The target was a Panacea domain-containing protein from Rheinheimera, possibly just one domain of it. The site was a largely helical surface mixing hydrophobic and charged side chains.

Target sequence: MYSETRAAQMAAFMLQLHGGRMPYLKLIKLMYLAERKAMALWGESITGDSFVAMTRGPVLSQTYDLIKTGSRYPVEKGWEYYVKDEANHEVSLARAVDDDDFADLSLAETDILENIFSEFGAKDQWQLVDYTHDGNCPEWRDPDGSSLPIRPQDIFIALTNDVNKAAKLTDRYRENLQLKEQKRKIL

Starting nanobody: DVQLVESGGGSVQAGGSLRLSCAASGRTSSIGLMAWFRQAPGKEREFVVAIQLDDGFTSYADSVKGRFTISVDNAKDTVYLQMNSLKPEDTAVYYCAADNNEIIMLEAIDYWGLGTQVTVSS

Structure prediction before any mutation:
């Protein structure tokens, strides 16, 4: 199940690393790549978001909607608490942040965010789009002006180039999502 | 195929240190990640630490971060685990693991060593 609070904390973490403001297209690409890295390492999602291929590369679907339209059902310390719209297709931190603001993220998850930013943070949004188009994200296909779903198995096939290994990872991924959803319904 | 051979296990008092080694041989150029897992009696095998060989990125389990350090030799076919400030809870068989695709999920790890025992006395 999607977690707006975890997505907001990931976005805030990336924004603070970049000086508090960046193009939203850059932010969503960094978040996609971080999610992809978590899937590679643990076979799990950080936010529980779905993946979609758009003309400008892959995105986190619900996080992209938060960027474009804001939260329809705001939660305490959610997206708008941490992220605000700016001119020129940019987003910024809505408030100063410290370690307490990232309590929903594990140390291992913030290590991924730092690693992704270290590798990709100096690229502008168009260089990131090119990266996702140039065969580095084979799960992405040009949607011809619309959007196409990217299934978790498509990502695992891209990461492993091995259909059998990807199937095992996909099964574990679906099991972990199902367990997290059951825990939320009980609690 | 890749073969992994662990060494350096043993017994130590709480607060002590040990250094494990894992030597990879065979088709080692295909390895993207090397890792350590551990299994205590009656428990499931659990992740300890991993290192990605292309960029040196490390990921530590929370229970060992700050106490354990992973490193790799220049040829990238031997990984070391420096274990400091050892606790009785660290007692386990430690397994070296290697994966071609940088995956650390137990079910998908490509290669495993046979393990080396670490025992920490209180």
């Amino acid at each position: 199940m999607y977690s707006e609070t975890r997505a907001a904390q990931m976005a805030a973490f990336m924004l603070q690393l970049h000086g508090g403001r960046m193009p939203y297209l850059k932010l969503i690409k960094l978040m996609y790549l971080a999610e992809r890295k978590a899937m590679a390492l643990w076979g799990e999602s950080i936010t529980g978001d779905s993946f979609v291929a758009m003309t400008r590369g892959p995105v986190l679907s619900q996080t992209y909607d938060l960027i474009k339209t804001g939260s329809r059902y705001p939660v305490e310390k959610g997206w708008e608490y941490y992220v605000k719209d700016e001119a020129n297709h940019e987003v910024s931190l809505a408030r100063a942040v410290d370690d307490d603001d990232f309590a929903d993220l594990s140390l291992a998850e913030t290590d991924i965010l730092e690693n992704i930013f270290s590798e990709f943070g100096a690229k502008d949004q168009w260089q990131l789009v090119d990266y996702t188009h140039d065969g580095n994200c084979p799960e992405w296909r040009d949607p011809d002006g619309s959007s196409l779903p990217i299934r978790p198995q498509d990502i695992f096939i891209a990461l492993t180039n091995d259909v059998n290994k990807a199937a095992k990872l996909t099964d574990r991924y679906r099991e972990n999502l199902q367990l997290k959803e059951q825990k939320r319904k009980i609690l | 195929d890749v073969q992994l051979v662990e060494s350096g296990g043993g017994s130590v008092q709480a607060g002590g240190s040990l250094r494990l080694s894992c030597a990879a041989s065979g088709r080692t150029s295909s390895i993207g990640l090397m890792a350590w897992f551990r299994q205590a009696p009656g428990k499931e095998r659990e992740f300890v630490v991993a290192i990605q060989l292309d960029d040196g990125f490390t990921s530590y389990a929370d229970s060992v971060k700050g106490r354990f350090t992973i490193s790799v030799d220049n040829a990238k076919d031997t990984v070391y685990l420096q274990m400091n400030s050892l606790k009785p809870e660290d007692t386990a068989v430690y397994y070296c693991a290697a994966d071609n695709n940088e995956i650390i999920m137990l079910e998908a790890i490509d290669y495993w060593g046979l393990g080396t025992q670490v025992t920490v006395s209180s």

All structures and outcomes described here were computed, not measured. Residues are numbered sequentially along each chain, without an antibody scheme, and every edit was made in the nanobody.

The starting design, the first incumbent, could not be placed reliably on the target, so its residues had no assignable contacts. Changing its CDR3 asparagine 101 to aspartate gave a variant that underperformed in silico. It too lacked a dependable pose, leaving the loss unexplained.

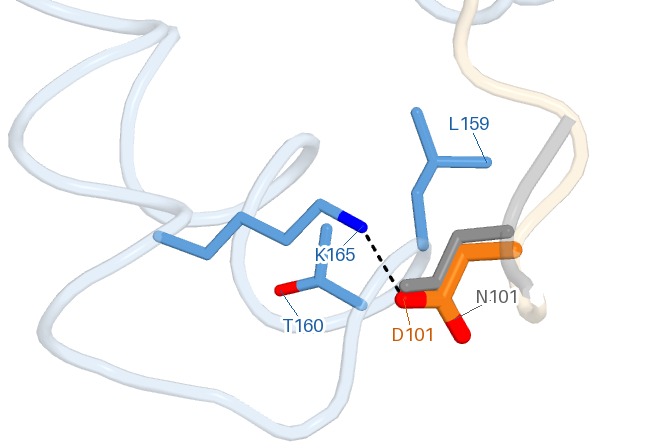
Asparagine 101 to aspartate with target Leu159, Thr160 and Lys165; in the close-ups, old side chains are gray, new ones orange and target residues blue. These views use one predicted model apiece and draw its polar contacts as dashes; only those that persist from model to model count as bonds in the text.

Phenylalanine 57 to leucine in CDR2 came with isoleucine 104 to phenylalanine in CDR3. The pair was predicted to impair binding, and the placement remained uncertain.

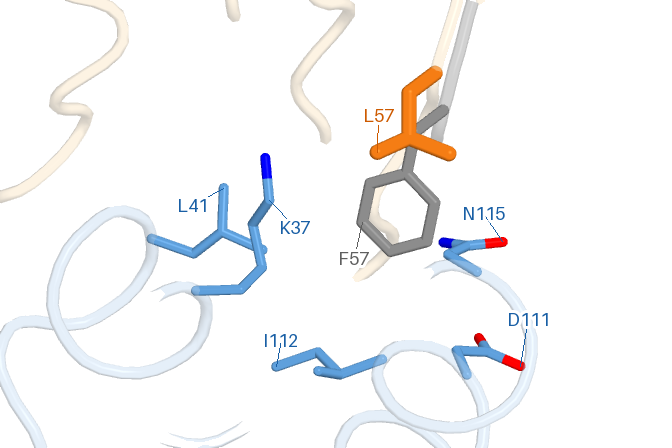
Phenylalanine 57 to leucine with target Lys37, Asp111 and Asn115.

Two CDR3 acids were edited next, glutamate 102 to histidine and glutamate 107 to aspartate. These edits were predicted to be tolerated, but brought neither a gain nor a credible pose, and were not kept.

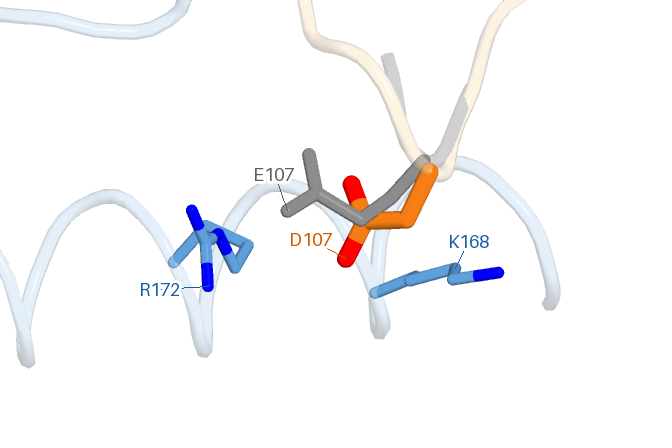
Glutamate 107 to aspartate with target Lys168 and Arg172.

Glutamine 52 to proline in CDR2 was combined with aspartate 110 to alanine in CDR3. This variant scored below the incumbent, again with no trustworthy contacts to say why.

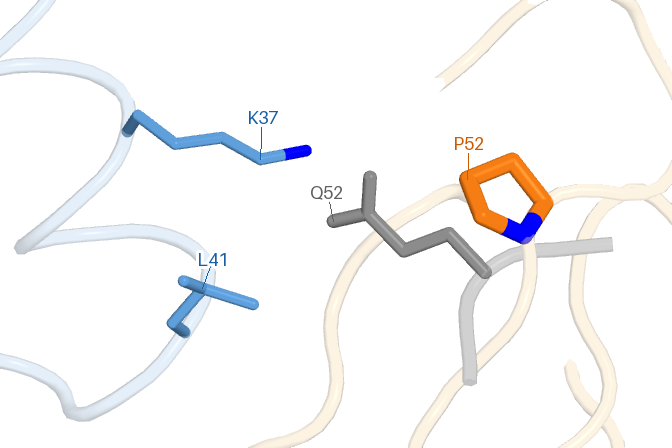
Glutamine 52 to proline with target Lys37 and Leu41.

The next variant changed serine 59 to leucine in CDR2, and isoleucine 103 to leucine and methionine 105 to tyrosine in CDR3. It outperformed the starting design in silico, settled into a defined pose and became the incumbent. Leu59 lay against target Trp42 and Ala108, Leu103 against target Ala40, Lys165 and Leu169, and Tyr105 against target Trp42, Leu169 and Arg172. Covering the hydrophobic patch around Trp42 probably helped, though no single edit could be credited.

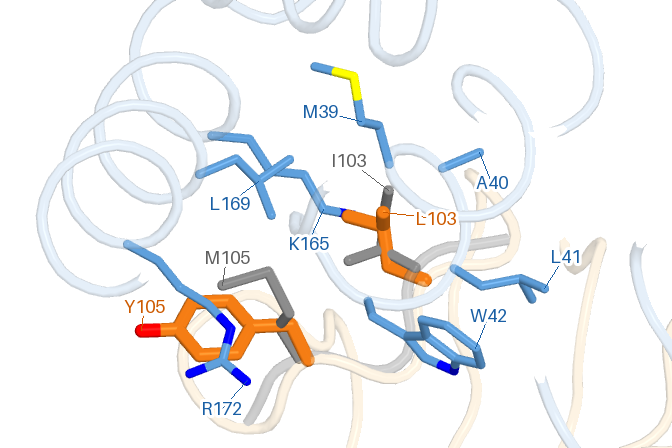
Methionine 105 to tyrosine and isoleucine 103 to leucine with target Ala40, Trp42, Leu169 and Arg172.

On that background came phenylalanine 57 to tryptophan, asparagine 101 to aspartate and alanine 108 to phenylalanine. Phe57 had rested on target Lys37, Asp111 and Asn115, Asn101 had hydrogen-bonded to target Lys165 and the Thr160 backbone, and Ala108 had grazed Lys165. Predicted binding diminished sharply, and the pose was lost. Tryptophan may have been too bulky, or aspartate unable to donate a hydrogen bond to the backbone, but the causes could not be separated.

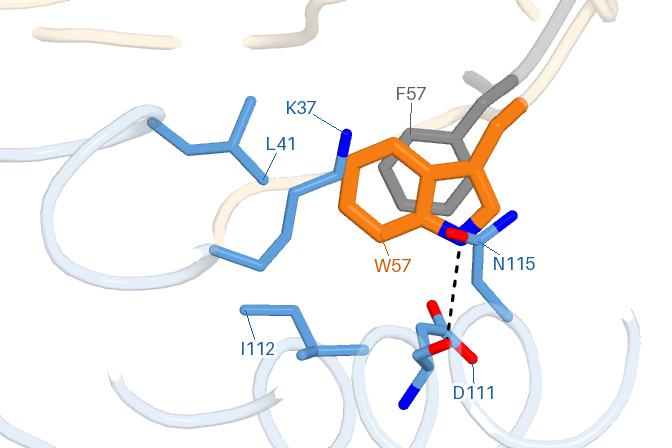
Phenylalanine 57 to tryptophan with target Lys37, Asp111 and Asn115.

Phenylalanine 57 to tryptophan was then paired with isoleucine 104 to glutamine. Ile104 had contacted target Leu41 and Trp42, and shared a main-chain hydrogen bond with Leu41. The variant scored far below the incumbent and could not be positioned with confidence. A polar amide plausibly suited those hydrophobic neighbors poorly, although the tryptophan may also have contributed.

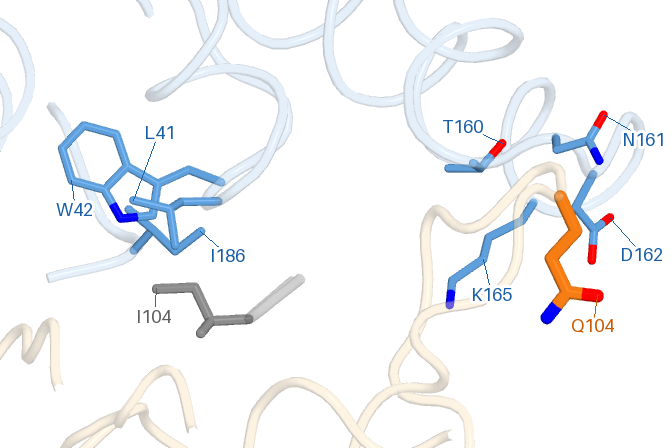
Isoleucine 104 to glutamine, laid onto the earlier design's pose, with target Leu41, Trp42 and Lys165.

Phenylalanine 57 to serine and asparagine 101 to proline replaced the ring lying on target Lys37 and the amide bonded to target Thr160 and Lys165. Together they were predicted to be severely damaging, and no reliable pose survived. Serine offers little packing surface and proline has no hydrogen-bonding side chain, so either could have been responsible.

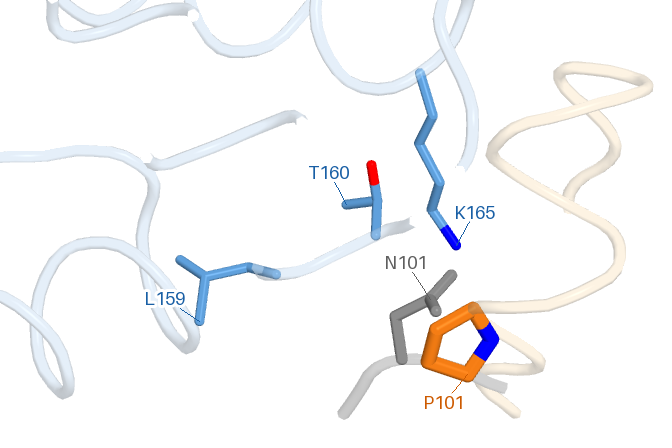
Asparagine 101 to proline, laid onto the earlier design's pose, with target Leu159, Thr160 and Lys165.

Leucine 103 to threonine and tyrosine 105 to isoleucine altered two residues that met target Leu169, with the tyrosine also reaching Trp42 and Arg172. The pair was predicted to boost binding greatly and was carried forward. Thr103 hydrogen-bonded to the backbone of target Ala40 and Leu41, while Ile105 kept the tyrosine's partners. Elsewhere, binder Asp55 gained a hydrogen bond to target Asn115, and binder Ile104 gave up its side-chain contact with Leu41. A hydroxyl anchored to the backbone beside a compact hydrophobe may have seated the loop better, though neither edit was tested alone.

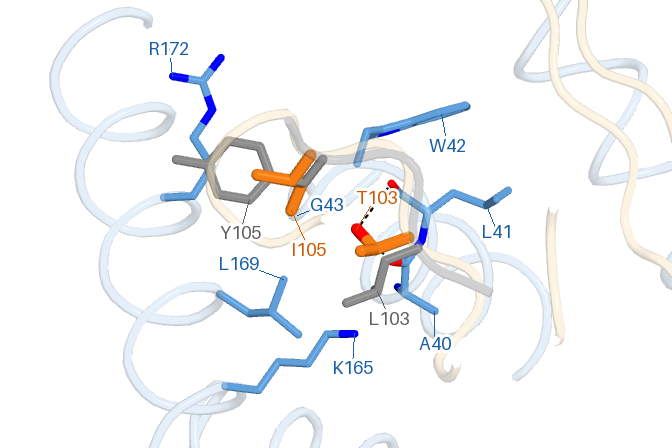
Tyrosine 105 to isoleucine and leucine 103 to threonine with target Ala40, Leu41, Trp42 and Leu169.

Aspartate 99 to asparagine in CDR3 accompanied isoleucine 104 to leucine. Asp99 had formed a salt bridge with target Lys165, and Ile104 had leaned on target Trp42. The variant underperformed markedly in silico. Asn99 only brushed the lysine, and Leu104 kept the main-chain bond but lay on Leu41 instead of Trp42. Binder Asp62 gained contact with target Leu107, while Asp55 lost its hydrogen bond and Thr103 its bond to Leu41. The missing charge, the different branching or both may have shifted the interface.

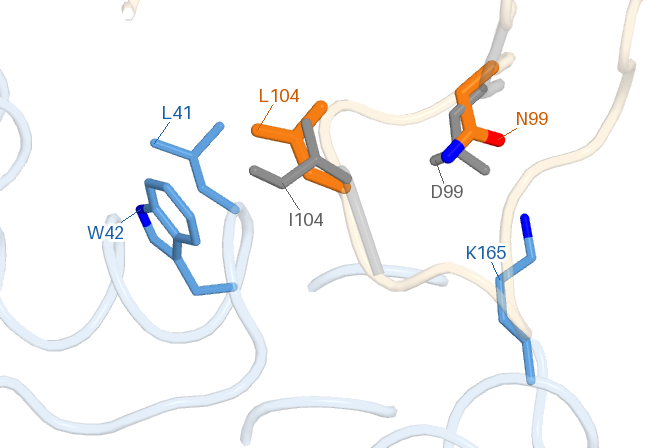
Isoleucine 104 to leucine and aspartate 99 to asparagine with target Leu41, Trp42 and Lys165.

Threonine 103 to valine was tried with alanine 108 to threonine. Thr103 had held the target backbone, whereas Ala108 had only skimmed target Lys165, Lys168 and Leu169. These edits were predicted to impair binding. Val103 touched Lys165 and Leu169 without the hydrogen bonds, Thr108 sat more closely against the alanine's neighbors, and binder Asp55 lost its bond to target Asn115. Since valine is nearly threonine's shape, the absent hydroxyl was a likely cause, though not an isolated one.

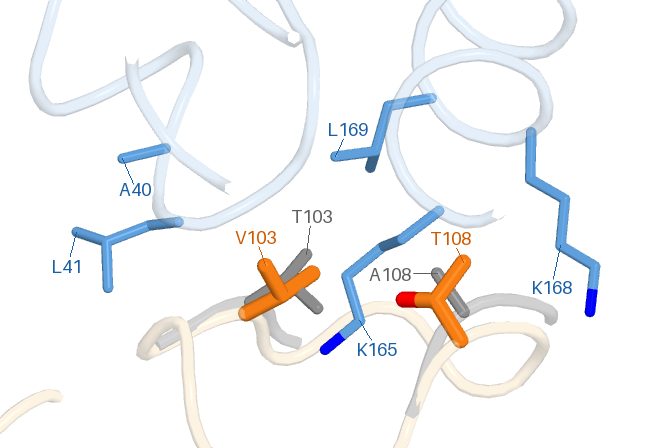
Threonine 103 to valine and alanine 108 to threonine with target Ala40, Leu41, Lys165 and Leu169.

Isoleucine 104 to glutamine was then made alone, at the residue bonded to target Leu41 and resting on Trp42. It scored far below the incumbent, with no dependable pose. This edit was therefore enough by itself. Glutamine could in principle make the same main-chain bond, so the isoleucine's hydrophobic, beta-branched side chain probably mattered.

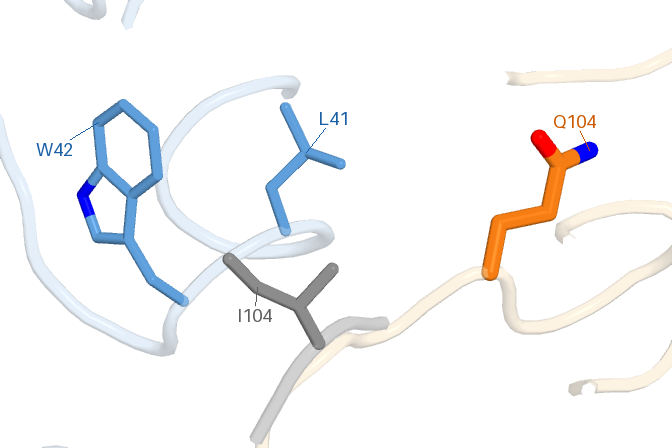
Isoleucine 104 to glutamine, laid onto the earlier design's pose, with target Leu41 and Trp42.

Alanine 108 to phenylalanine was also made alone, where the methyl group had scarcely reached the target. It was predicted to improve binding and gave a new incumbent. The ring lay across target Lys165, Lys168 and Leu169, presumably exploiting the leucine and the lysines' aliphatic stems. The gain came even though binder Asp99 lost its salt bridge and Asn101 its packing against Lys165. The earlier setback involving this edit thus probably arose from its companions or its different background.

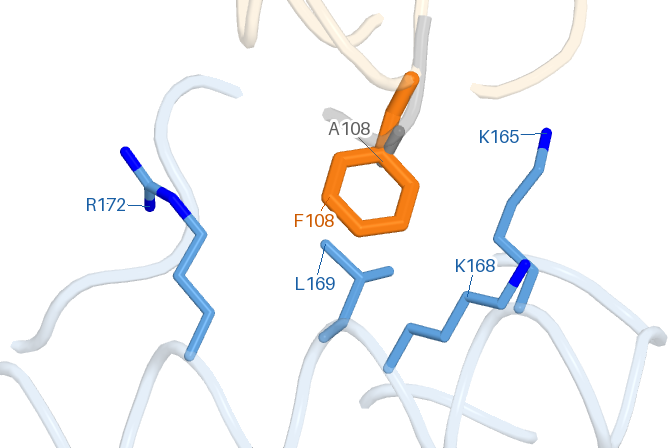
Alanine 108 to phenylalanine with target Lys165, Lys168, Leu169 and Arg172.

Aspartate 55 to asparagine and threonine 58 to alanine, both in CDR2, were joined to isoleucine 104 to glutamine. Asp55 now sat near the like-charged target Glu119, Thr58 had no consistent partner, and Ile104 still held target Leu41 and Trp42. The combination was predicted to be highly damaging and left the placement unresolved. The glutamine could account for that, masking any benefit of removing the charge.

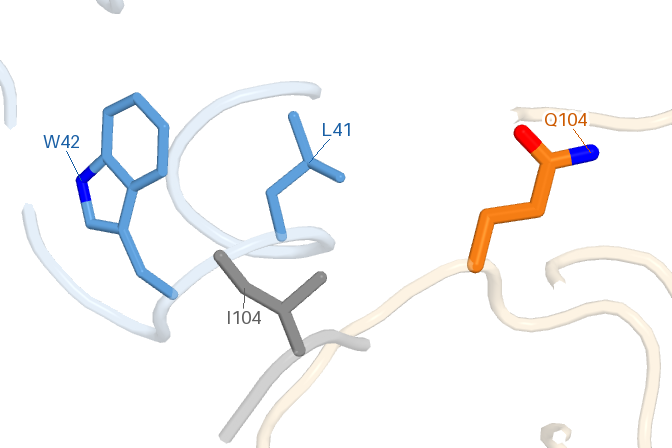
Isoleucine 104 to glutamine, laid onto the earlier design's pose, with target Leu41 and Trp42.

Isoleucine 104 to glutamine, at that same Trp42 contact, was combined with leucine 106 to proline, at a CDR3 residue that made no lasting contact with the target. The variant underperformed heavily in silico and had no convincing pose. Glutamine was again a sufficient explanation, so the proline's effect remained unknown.

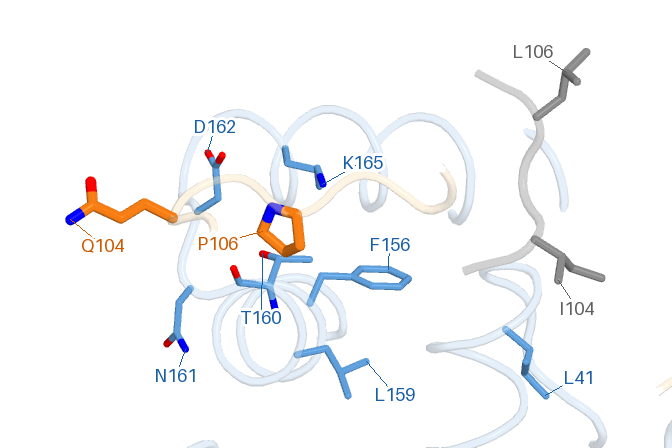
Isoleucine 104 to glutamine and leucine 106 to proline, laid onto the earlier design's pose, with target Leu41, Thr160 and Lys165.

The best design carried serine 59 to leucine, isoleucine 103 to threonine, methionine 105 to isoleucine and alanine 108 to phenylalanine. It scored far above the start, although its predicted interface was only moderately confident.

Final nanobody: DVQLVESGGGSVQAGGSLRLSCAASGRTSSIGLMAWFRQAPGKEREFVVAIQLDDGFTLYADSVKGRFTISVDNAKDTVYLQMNSLKPEDTAVYYCAADNNETIILEFIDYWGLGTQVTVSS

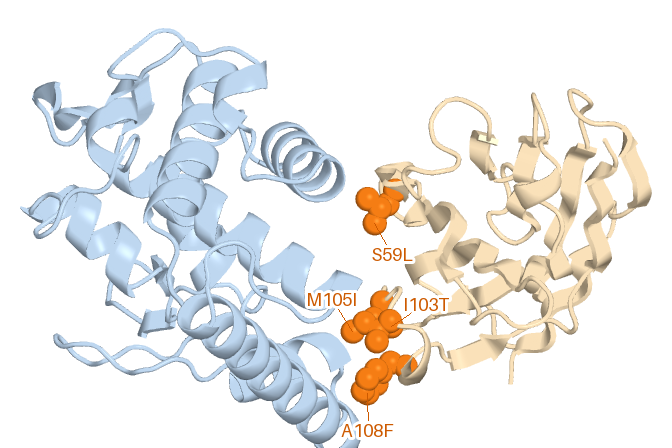
The final complex, with the target pale blue, the binder pale orange and side chains that differ from the start as orange spheres.

The predictions favored hydrophobic cover for target Trp42, supplied by binder Leu59, Ile104 and Ile105, with hydrogen bonds to the target Leu41 backbone from the Thr103 hydroxyl and the Ile104 main chain. They also favored an aromatic ring at binder position 108, across target Lys165, Lys168 and Leu169. Around this core, binder Phe57 covered target Lys37, Asp111, Ile112 and Asn115. Polar contacts, whose individual worth was untested, linked binder Gln52 to target Lys37, binder Asn101 and Asp110 to target Lys165, and framework Lys65 to target Asp111.

The clearest thing to avoid was glutamine at binder position 104. Replacing Asn101 was also disfavored, as were replacing Phe57, putting leucine at 104 and removing the hydroxyl at 103, although those three were seen only alongside other edits.